Designing a minibinder against the PNKP phosphatase domain

The target is a polynucleotide kinase (PNKP) phosphatase domain-containing protein.

Target sequence: MVVIFDLDGTLANIEHRRHLVTNGNHNWDKFYEECVNDTPNVPVMMIYKILQKQNDTTMAILSGRSEVVRKQTEDWLDTNFIKYDILKMRPENDYTPDEELKRKWMIEISNREMIFCVFDDRQKVVDMWRQEGLCCFQVAKVDF

Starting binder sequence: NDERITATEAADLFEDFADEYDDPSVKKLYGDDDDDDNLASVFLRAMAAALKQQAEGGDEDDRFPKAPVIKLIKIIIKNA

Structure prediction before any mutation:
Amino acid sequence: MVVIFDLDGTLANIEHRRHLVTNGNHNWDKFYEECVNDTPNVPVMMIYKILQKQNDTTMAILSGRSEVVRKQTEDWLDTNFIKYDILKMRPENDYTPDEELKRKWMIEISNREMIFCVFDDRQKVVDMWRQEGLCCFQVAKVDF
Amino acid sequence: NDERITATEAADLFEDFADEYDDPSVKKLYGDDDDDDNLASVFLRAMAAALKQQAEGGDEDDRFPKAPVIKLIKIIIKNA
């Protein structure tokens, strides 16, 4: 079975850096650089690790996070003991909306019938997952 | 996808299985786990709370295929 997880706002708590790109701010370089200081979203991470231990399970992380911080992202995942089979990140200078980008990756990585469930926090992306007929759990921004 | 359920119905499923799992008389039905009974019910109740919060924040329609929800619950019980 294939399990899909989002990264920002799902596995990783990004509240400490959200201000860099909200309320008229557009400091994307700093926003991405600060990913090294993200805390894990512990309940989501624990569900990730439970699913990862299942036999015949492919763990896919599909993130709109920029490829410019791929090494830092891989180091963060390793530091938190998050093993993955697939890590897709947004290519440099690719401005495709997250829902279209992740839909494309879904088709590339698996047959739809192999996808067991998805965890994501962004409403437009969650809506796309559900429109594709998938079981998507929307992560609560505060308590999940 | 045969049967679909609402976020509230999915939350109720997580809660119902957590209640059954915490019942000492039912615990043998889920097999022999080494360090399991508090952790599994904690996860199931956390999932239920998250789903209830989402239901309060938006329109509640049938968003969840029931079979994957039940399968996820059983995976959590066996492996938490």

All structures and binding effects here are computed rather than measured, so they may be mistaken.

Met47 to Ile, Ile75 to Ser and Asn79 to His in the binder: good idea or bad idea? Bad idea; predicted binding drops, and the starting design remains the running best. Met47 lay against the target's Ile47, Phe119 and Phe137, Ile75 met its Gln54 and Phe116, and Asn79 hydrogen-bonded to that same glutamine. The variant cannot be placed reliably, so lost hydrophobic contact is only a plausible cause.

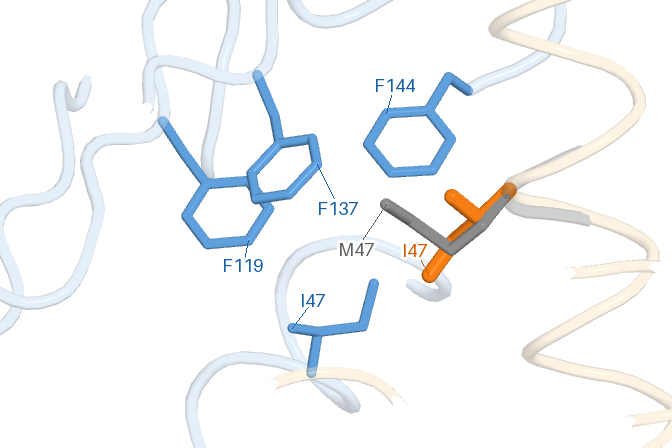
Met47 to Ile, laid onto the earlier pose, with the old side chain gray, the new one orange and target Ile47, Phe119 and Phe137 blue. The close-ups each come from a single predicted structure, whose polar contacts are dashed; the discussion ignores those that don't recur across predictions.

Is the Phe43 to Leu variant worse at binding than the running best? No, it is predicted to be far better, and we keep it. On the binder's third helix, phenylalanine touched target Met46 and Ile50, whereas leucine meets Pro43, Met46 and Ile47. Binder Leu39 and Pro68 gain contacts, though Asn79 loses its hydrogen bond. The smaller, still hydrophobic side chain may let the helices settle together better.

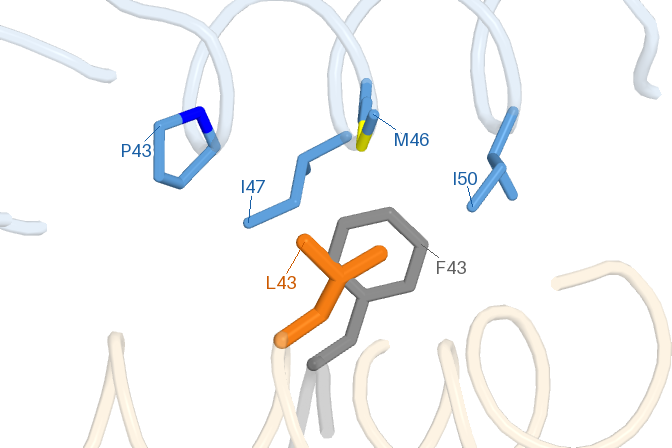
Phe43 to Leu beside target Pro43, Met46, Ile47 and Ile50.

True or false: Lys71 to Arg weakens binding. False; predicted binding is roughly equal, and lysine stays. Either long, positive side chain reaches from the fourth helix to target Phe116, which may explain the tie.

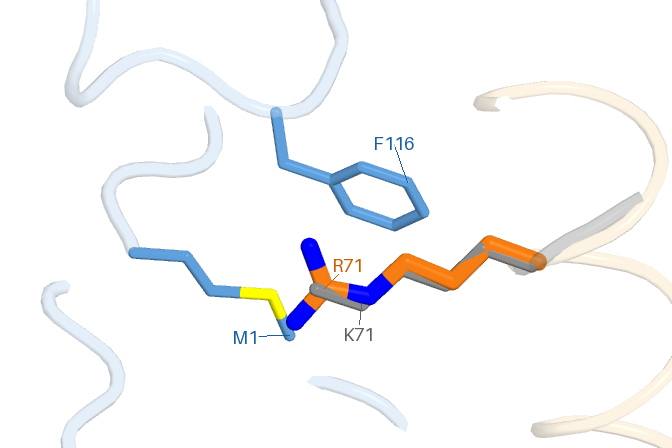
Lys71 to Arg beside target Met1 and Phe116.

Are Leu43 to Trp, Ala50 to Lys and Val69 to Met a good idea together? No, predicted binding falls sharply, and we discard them. Leu43 fitted against the target helix around Met46, Ala50 grazed the region around target Val139, and Val69 touched target Phe137. No dependable pose emerges for this design. Crowding or a buried charge could be responsible, but no mutation can be singled out.

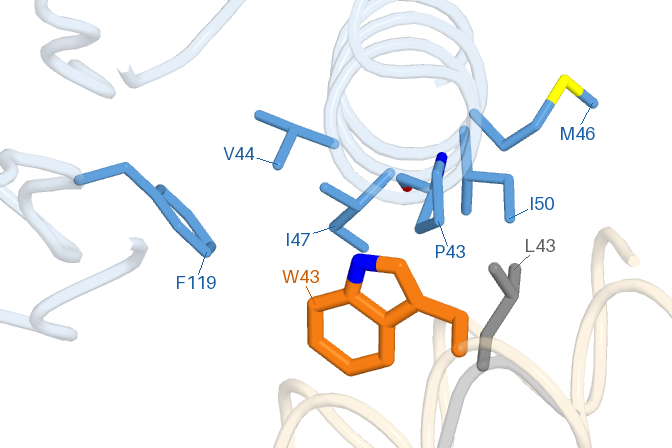
Leu43 to Trp with target Pro43, Met46, Ile47 and Ile50.

Does Ala50 to Trp bind worse than the running best? No, the two are computed to be comparable, so the mutation is not adopted. Where alanine hardly reached the target, the large ring lies against its Pro43, Val44, Ile47 and Val139. Meanwhile, binder Gln54 loses contact with target Gln138. Covering more surface does not automatically improve a design.

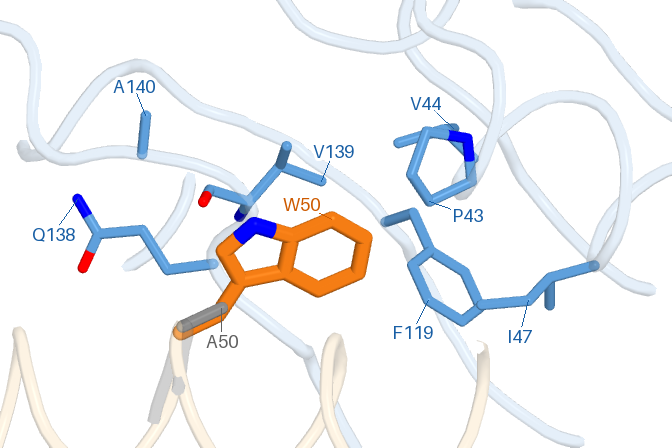
Ala50 to Trp among target Pro43, Val44, Ile47 and Val139.

True or false: combining Ala50 to Trp, Arg63 to Val and Pro68 to Thr loosens binding. False; this design is predicted to bind more tightly and becomes the running best. Trp50 covers the same hydrophobic patch and now also touches target Ala140, hydrogen-bonding to its backbone. In the binder's loop, Val63 keeps contact with target Arg130 without placing a positive charge beside it. Thr68 preserves proline's contacts with target Phe116 and Cys135, and binder Arg4 gains a hydrogen bond to the backbone of target Gly133. Relief of repulsion is a reasonable guess, but the credit belongs to the combination.

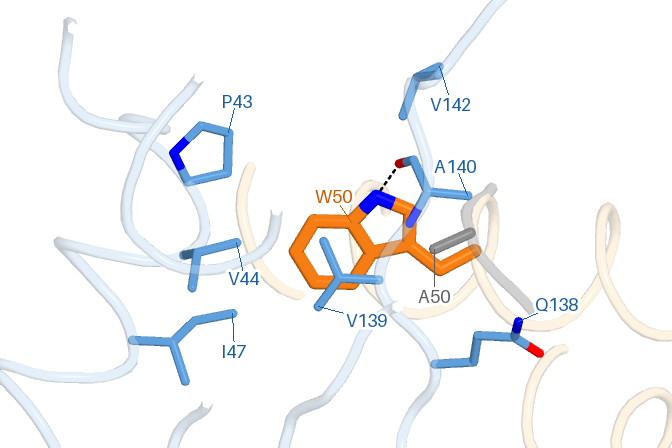
Ala50 to Trp with target Pro43, Val44, Ile47, Val139 and Ala140.

What about Ala49 to Lys: good or bad for binding? Neither, really. Predicted binding holds steady, and alanine stays. Both residues touch target Val142 from the third helix, and the added charge finds no partner.

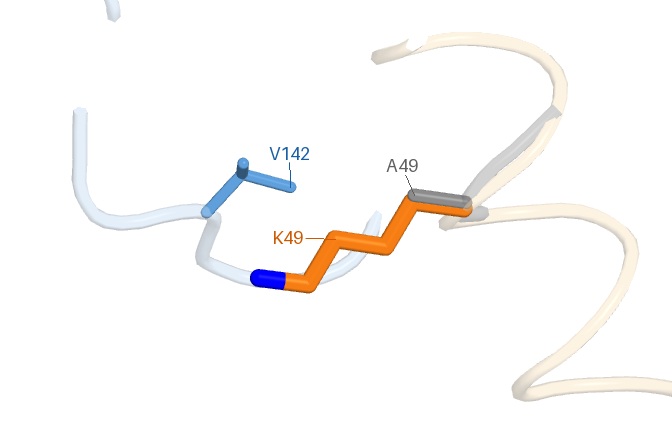
Ala49 to Lys next to target Val142.

Is the Ala46 to Gln variant a weaker binder than the running best? No, they are comparable in the prediction, and we leave it aside. Glutamine turns a glancing touch on target Pro43 into a fuller contact, apparently worth little.

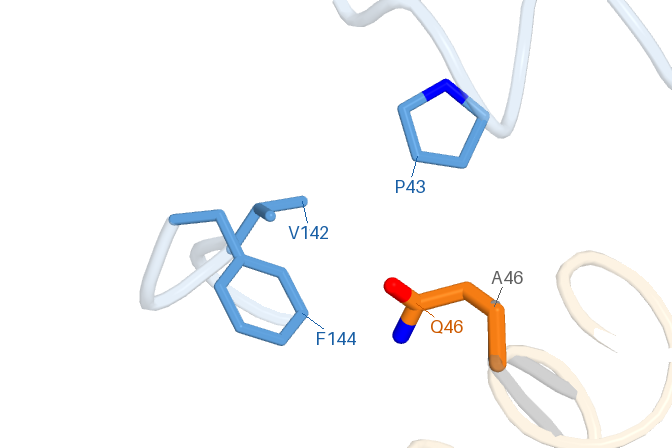
Ala46 to Gln near target Pro43, Val142 and Phe144.

True or false: the design with Ala46 to Gln, Gln54 to Glu and Pro65 to Ser binds less tightly. False; modelled binding is roughly equal, and none is retained. Gln46 again meets target Pro43, while Ser65 stays against target Cys135, joined by binder Phe64. Glu54 replaces a hydrogen bond to target Arg130 with a salt bridge. The cost of drawing charges out of water may offset their attraction.

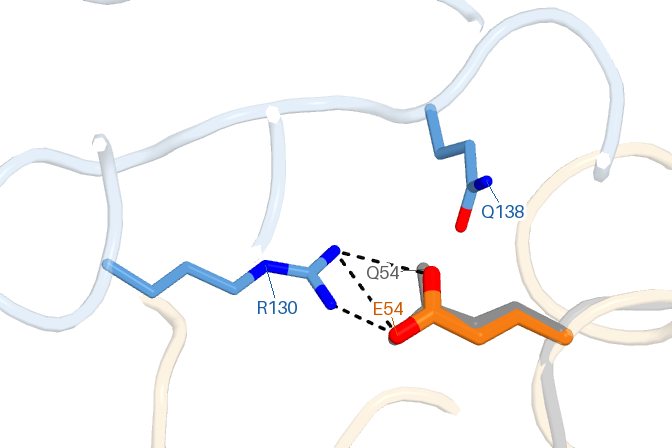
Gln54 to Glu with target Arg130 and Gln138.

Trp50 to Val, Pro65 to Val and Lys71 to Leu: a good move or a bad one? A bad one; expected binding drops steeply, and the running best stands. The original residues touched the target's patch around Val44, its Cys135 and its Phe116, respectively. The variant's pose is too uncertain to read. Valine has neither tryptophan's reach nor its ring hydrogen-bond donor, though the other mutations may also matter.

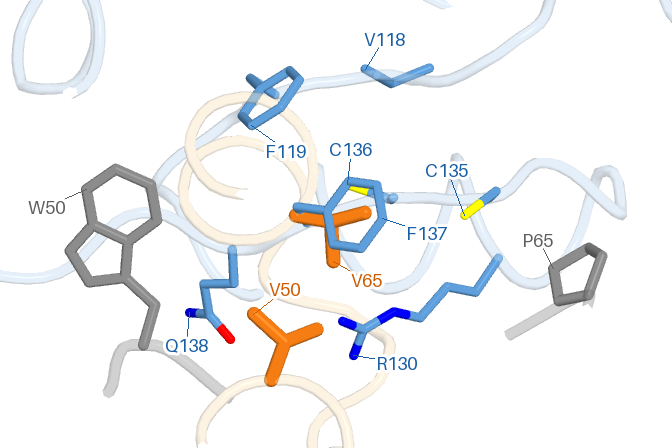
Trp50 to Val and Pro65 to Val, laid onto the earlier pose, with target Phe119, Cys135, Phe137 and Gln138.

Is a design with Met47 to Trp, Phe64 to Ile and Asn79 to Val worse at binding? Yes, it is predicted to be far worse, and we drop it. Trp47 gains target Val44 and Val139 but gives up Phe137, a ring that binder Phe64 also touched and Ile64 only brushes. Val79 reaches target Ile50. Binder Trp50 loses target Ile47, and binder Gln54 its bond to target Arg130. Perhaps the bulky new ring disturbs its neighbours while target Phe137 is left less covered.

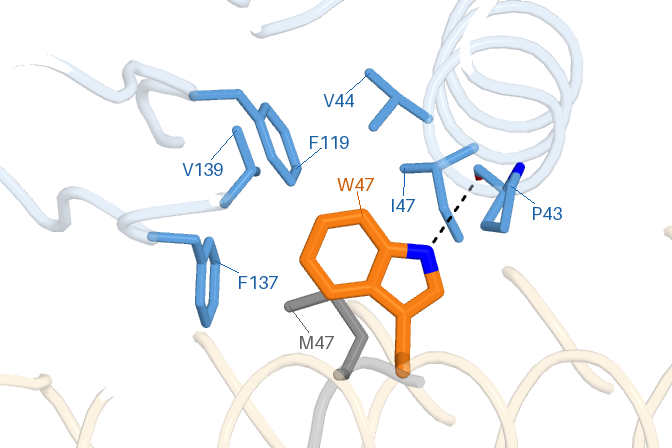
Met47 to Trp among target Val44, Ile47, Phe119, Phe137 and Val139.

True or false: Trp50 to Val, Ile76 to Trp and Ala80 to Met together weaken binding. True, by a large predicted margin, so they are rejected. Val50 merely skims target Gln138 and Val139, without the backbone hydrogen bond. Near the binder's end, Trp76 reaches target Ile47 and Met80 target Ile50, but binder Leu43 and Met47 both lose that Ile47. New contacts at the edge seem unable to replace those at the centre.

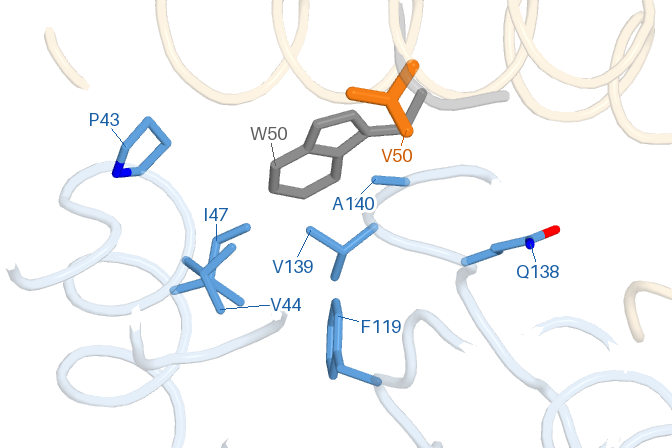
Trp50 to Val with target Pro43, Val44, Ile47, Gln138 and Val139.

Would Leu43 to Phe be a good idea in the present design? No, predicted binding drops, and leucine stays. The ring returns to target Met46 and Ile50, abandoning Pro43 and Ile47, although binder Trp50 gains target Phe119. Leucine is thus favored in two backgrounds, probably for its shape.

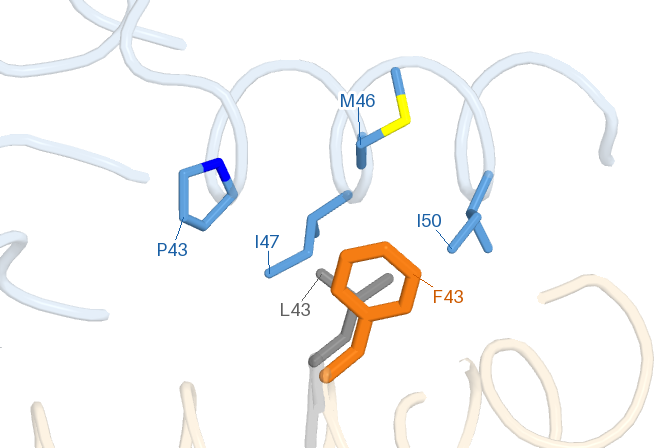
Leu43 to Phe beside target Pro43, Met46, Ile47 and Ile50.

Is the Ser41 to Gly variant worse than the running best? No, computed binding is comparable, and we keep serine. Neither residue makes a lasting contact with the target. Glycine can destabilize a helix, but no penalty shows here.

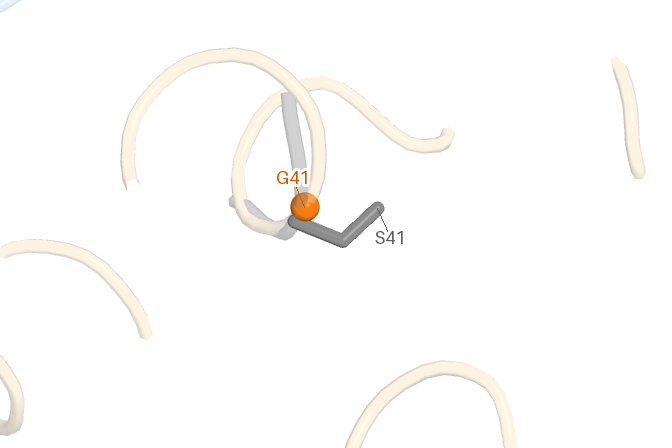
Ser41 to Gly, with no target residue close enough to draw.

True or false: Lys27 to Arg, Lys52 to Arg and Gln54 to Glu reduce affinity. False; predicted affinity is about the same, and the running best is unchanged. Binder positions 27 and 52 keep their charge and remain out of steady contact. Glu54 again forms a salt bridge with target Arg130, with no evident advantage over the hydrogen bond.

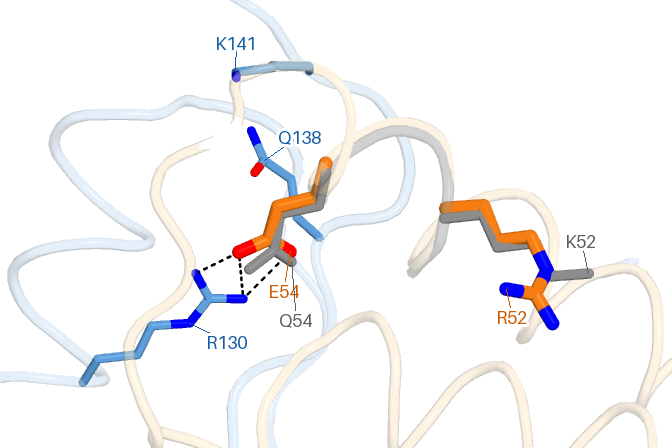
Gln54 to Glu and Lys52 to Arg, with target Arg130, Gln138 and Lys141.

Gln54 to Ala, Thr68 to Asp and Lys71 to Tyr: good idea or bad? Bad; modelled binding falls a long way, and none is kept. Ala54 cannot hydrogen-bond to target Arg130. Asp68 loses target Cys135 and brings a charge against target Phe116, which Tyr71 touches as lysine did. Binder Arg4, Val63 and Ile75 also lose contacts. The missing bond and a carboxylate on a hydrophobic surface are both suspects.

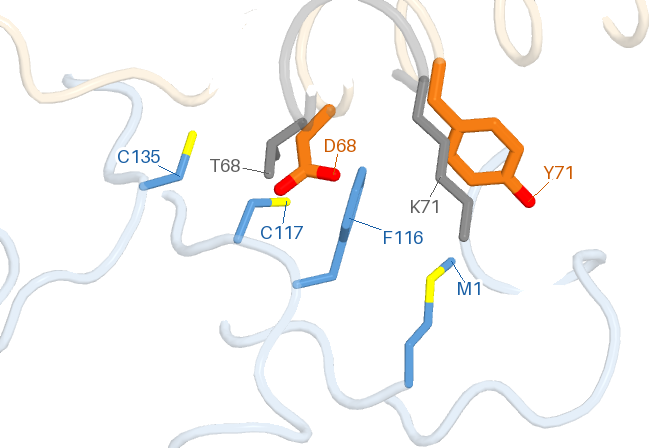
Thr68 to Asp and Lys71 to Tyr near target Phe116, Cys117 and Cys135.

Does Ile70 to Leu make a poorer binder? No, the predictions are comparable, and isoleucine remains. This fourth-helix position has no persistent target contact with either hydrophobic side chain.

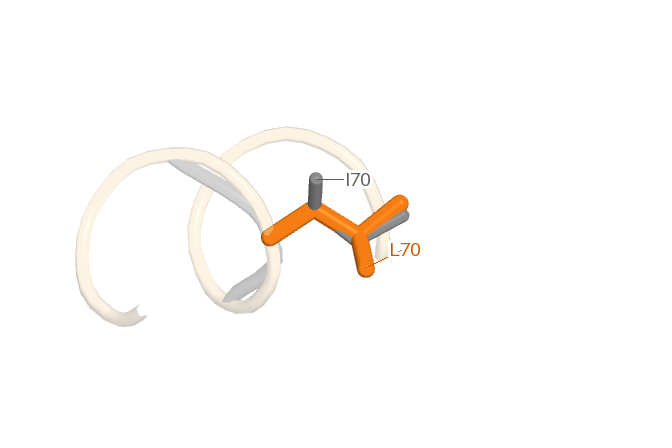
Ile70 to Leu, with no target residue within drawing range.

True or false: the Val42 to Asp variant binds less tightly than the running best. False; expected binding is roughly equal, and valine stays. Although next to binder Leu43, neither residue steadily engages the target, which may be why a charge is tolerated.

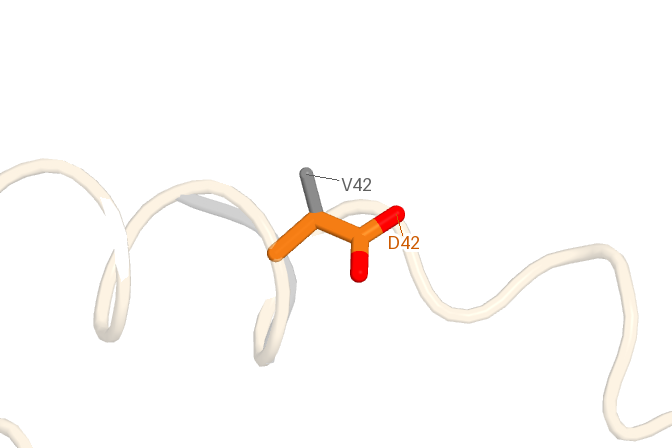
Val42 to Asp, with no target residue near enough to show.

Do Gln53 to Glu, Asp62 to Gly and Lys71 to Arg help or hurt? Neither; predicted binding holds steady, and we pass over them. Binder position 53 loses only a faint touch on target Ala140 and Lys141, position 62 stays unengaged, and Arg71 rests on target Phe116 as lysine did.

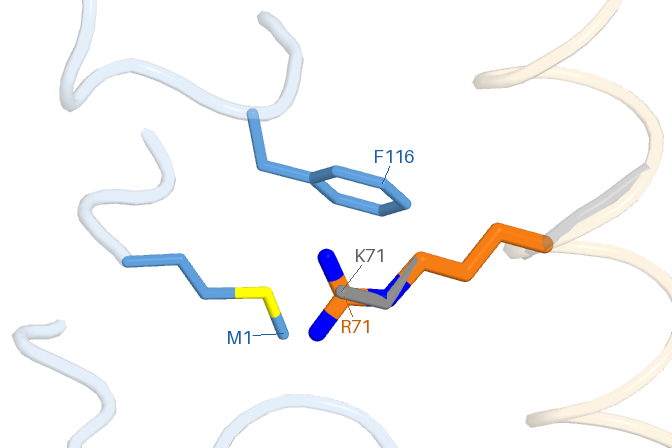
Lys71 to Arg with target Met1 and Phe116.

The best design overall carries Phe43 to Leu, Ala50 to Trp, Arg63 to Val and Pro68 to Thr. It is predicted to bind far better than the start, with a confidently modelled interface.

Final binder sequence: NDERITATEAADLFEDFADEYDDPSVKKLYGDDDDDDNLASVLLRAMAAWLKQQAEGGDEDDVFPKATVIKLIKIIIKNA

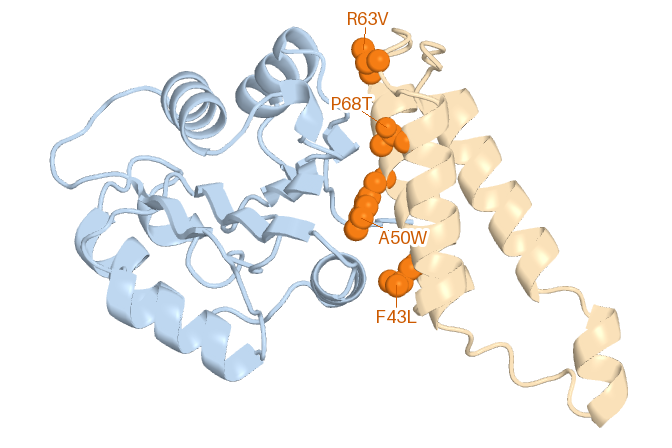
The whole final complex, with the target pale blue, the binder pale orange and side chains that differ from the start as orange spheres.

So what does this target want? The predictions favor a well-fitted hydrophobic face. On the binder's third helix, that means leucine rather than phenylalanine at 43, against target Pro43, Met46 and Ile47, which is the clearest preference. Alongside it are flexible Met47, against target Phe119 and Phe137, and Trp50, spanning the patch from target Pro43 to Ala140. That tryptophan brings no gain alone, yet both designs that replace it with valine, among other mutations, fare far worse. Binder Phe14, Phe64, Val69 and Leu72 cover target Phe137, while binder Thr68, Lys71, Leu72 and Ile75 surround target Phe116.

Near target Arg130, the favored design has a hydrogen-bonding side chain at binder position 54 and an uncharged one at 63. Adding a salt bridge there or changing positions outside the interface brings no predicted gain. The predictions advise against tryptophan at 43 or 47, valine or lysine at 50, alanine at 54, aspartate at 68 and smaller side chains at 64 or 75, although each of these warnings comes from designs with several mutations at once.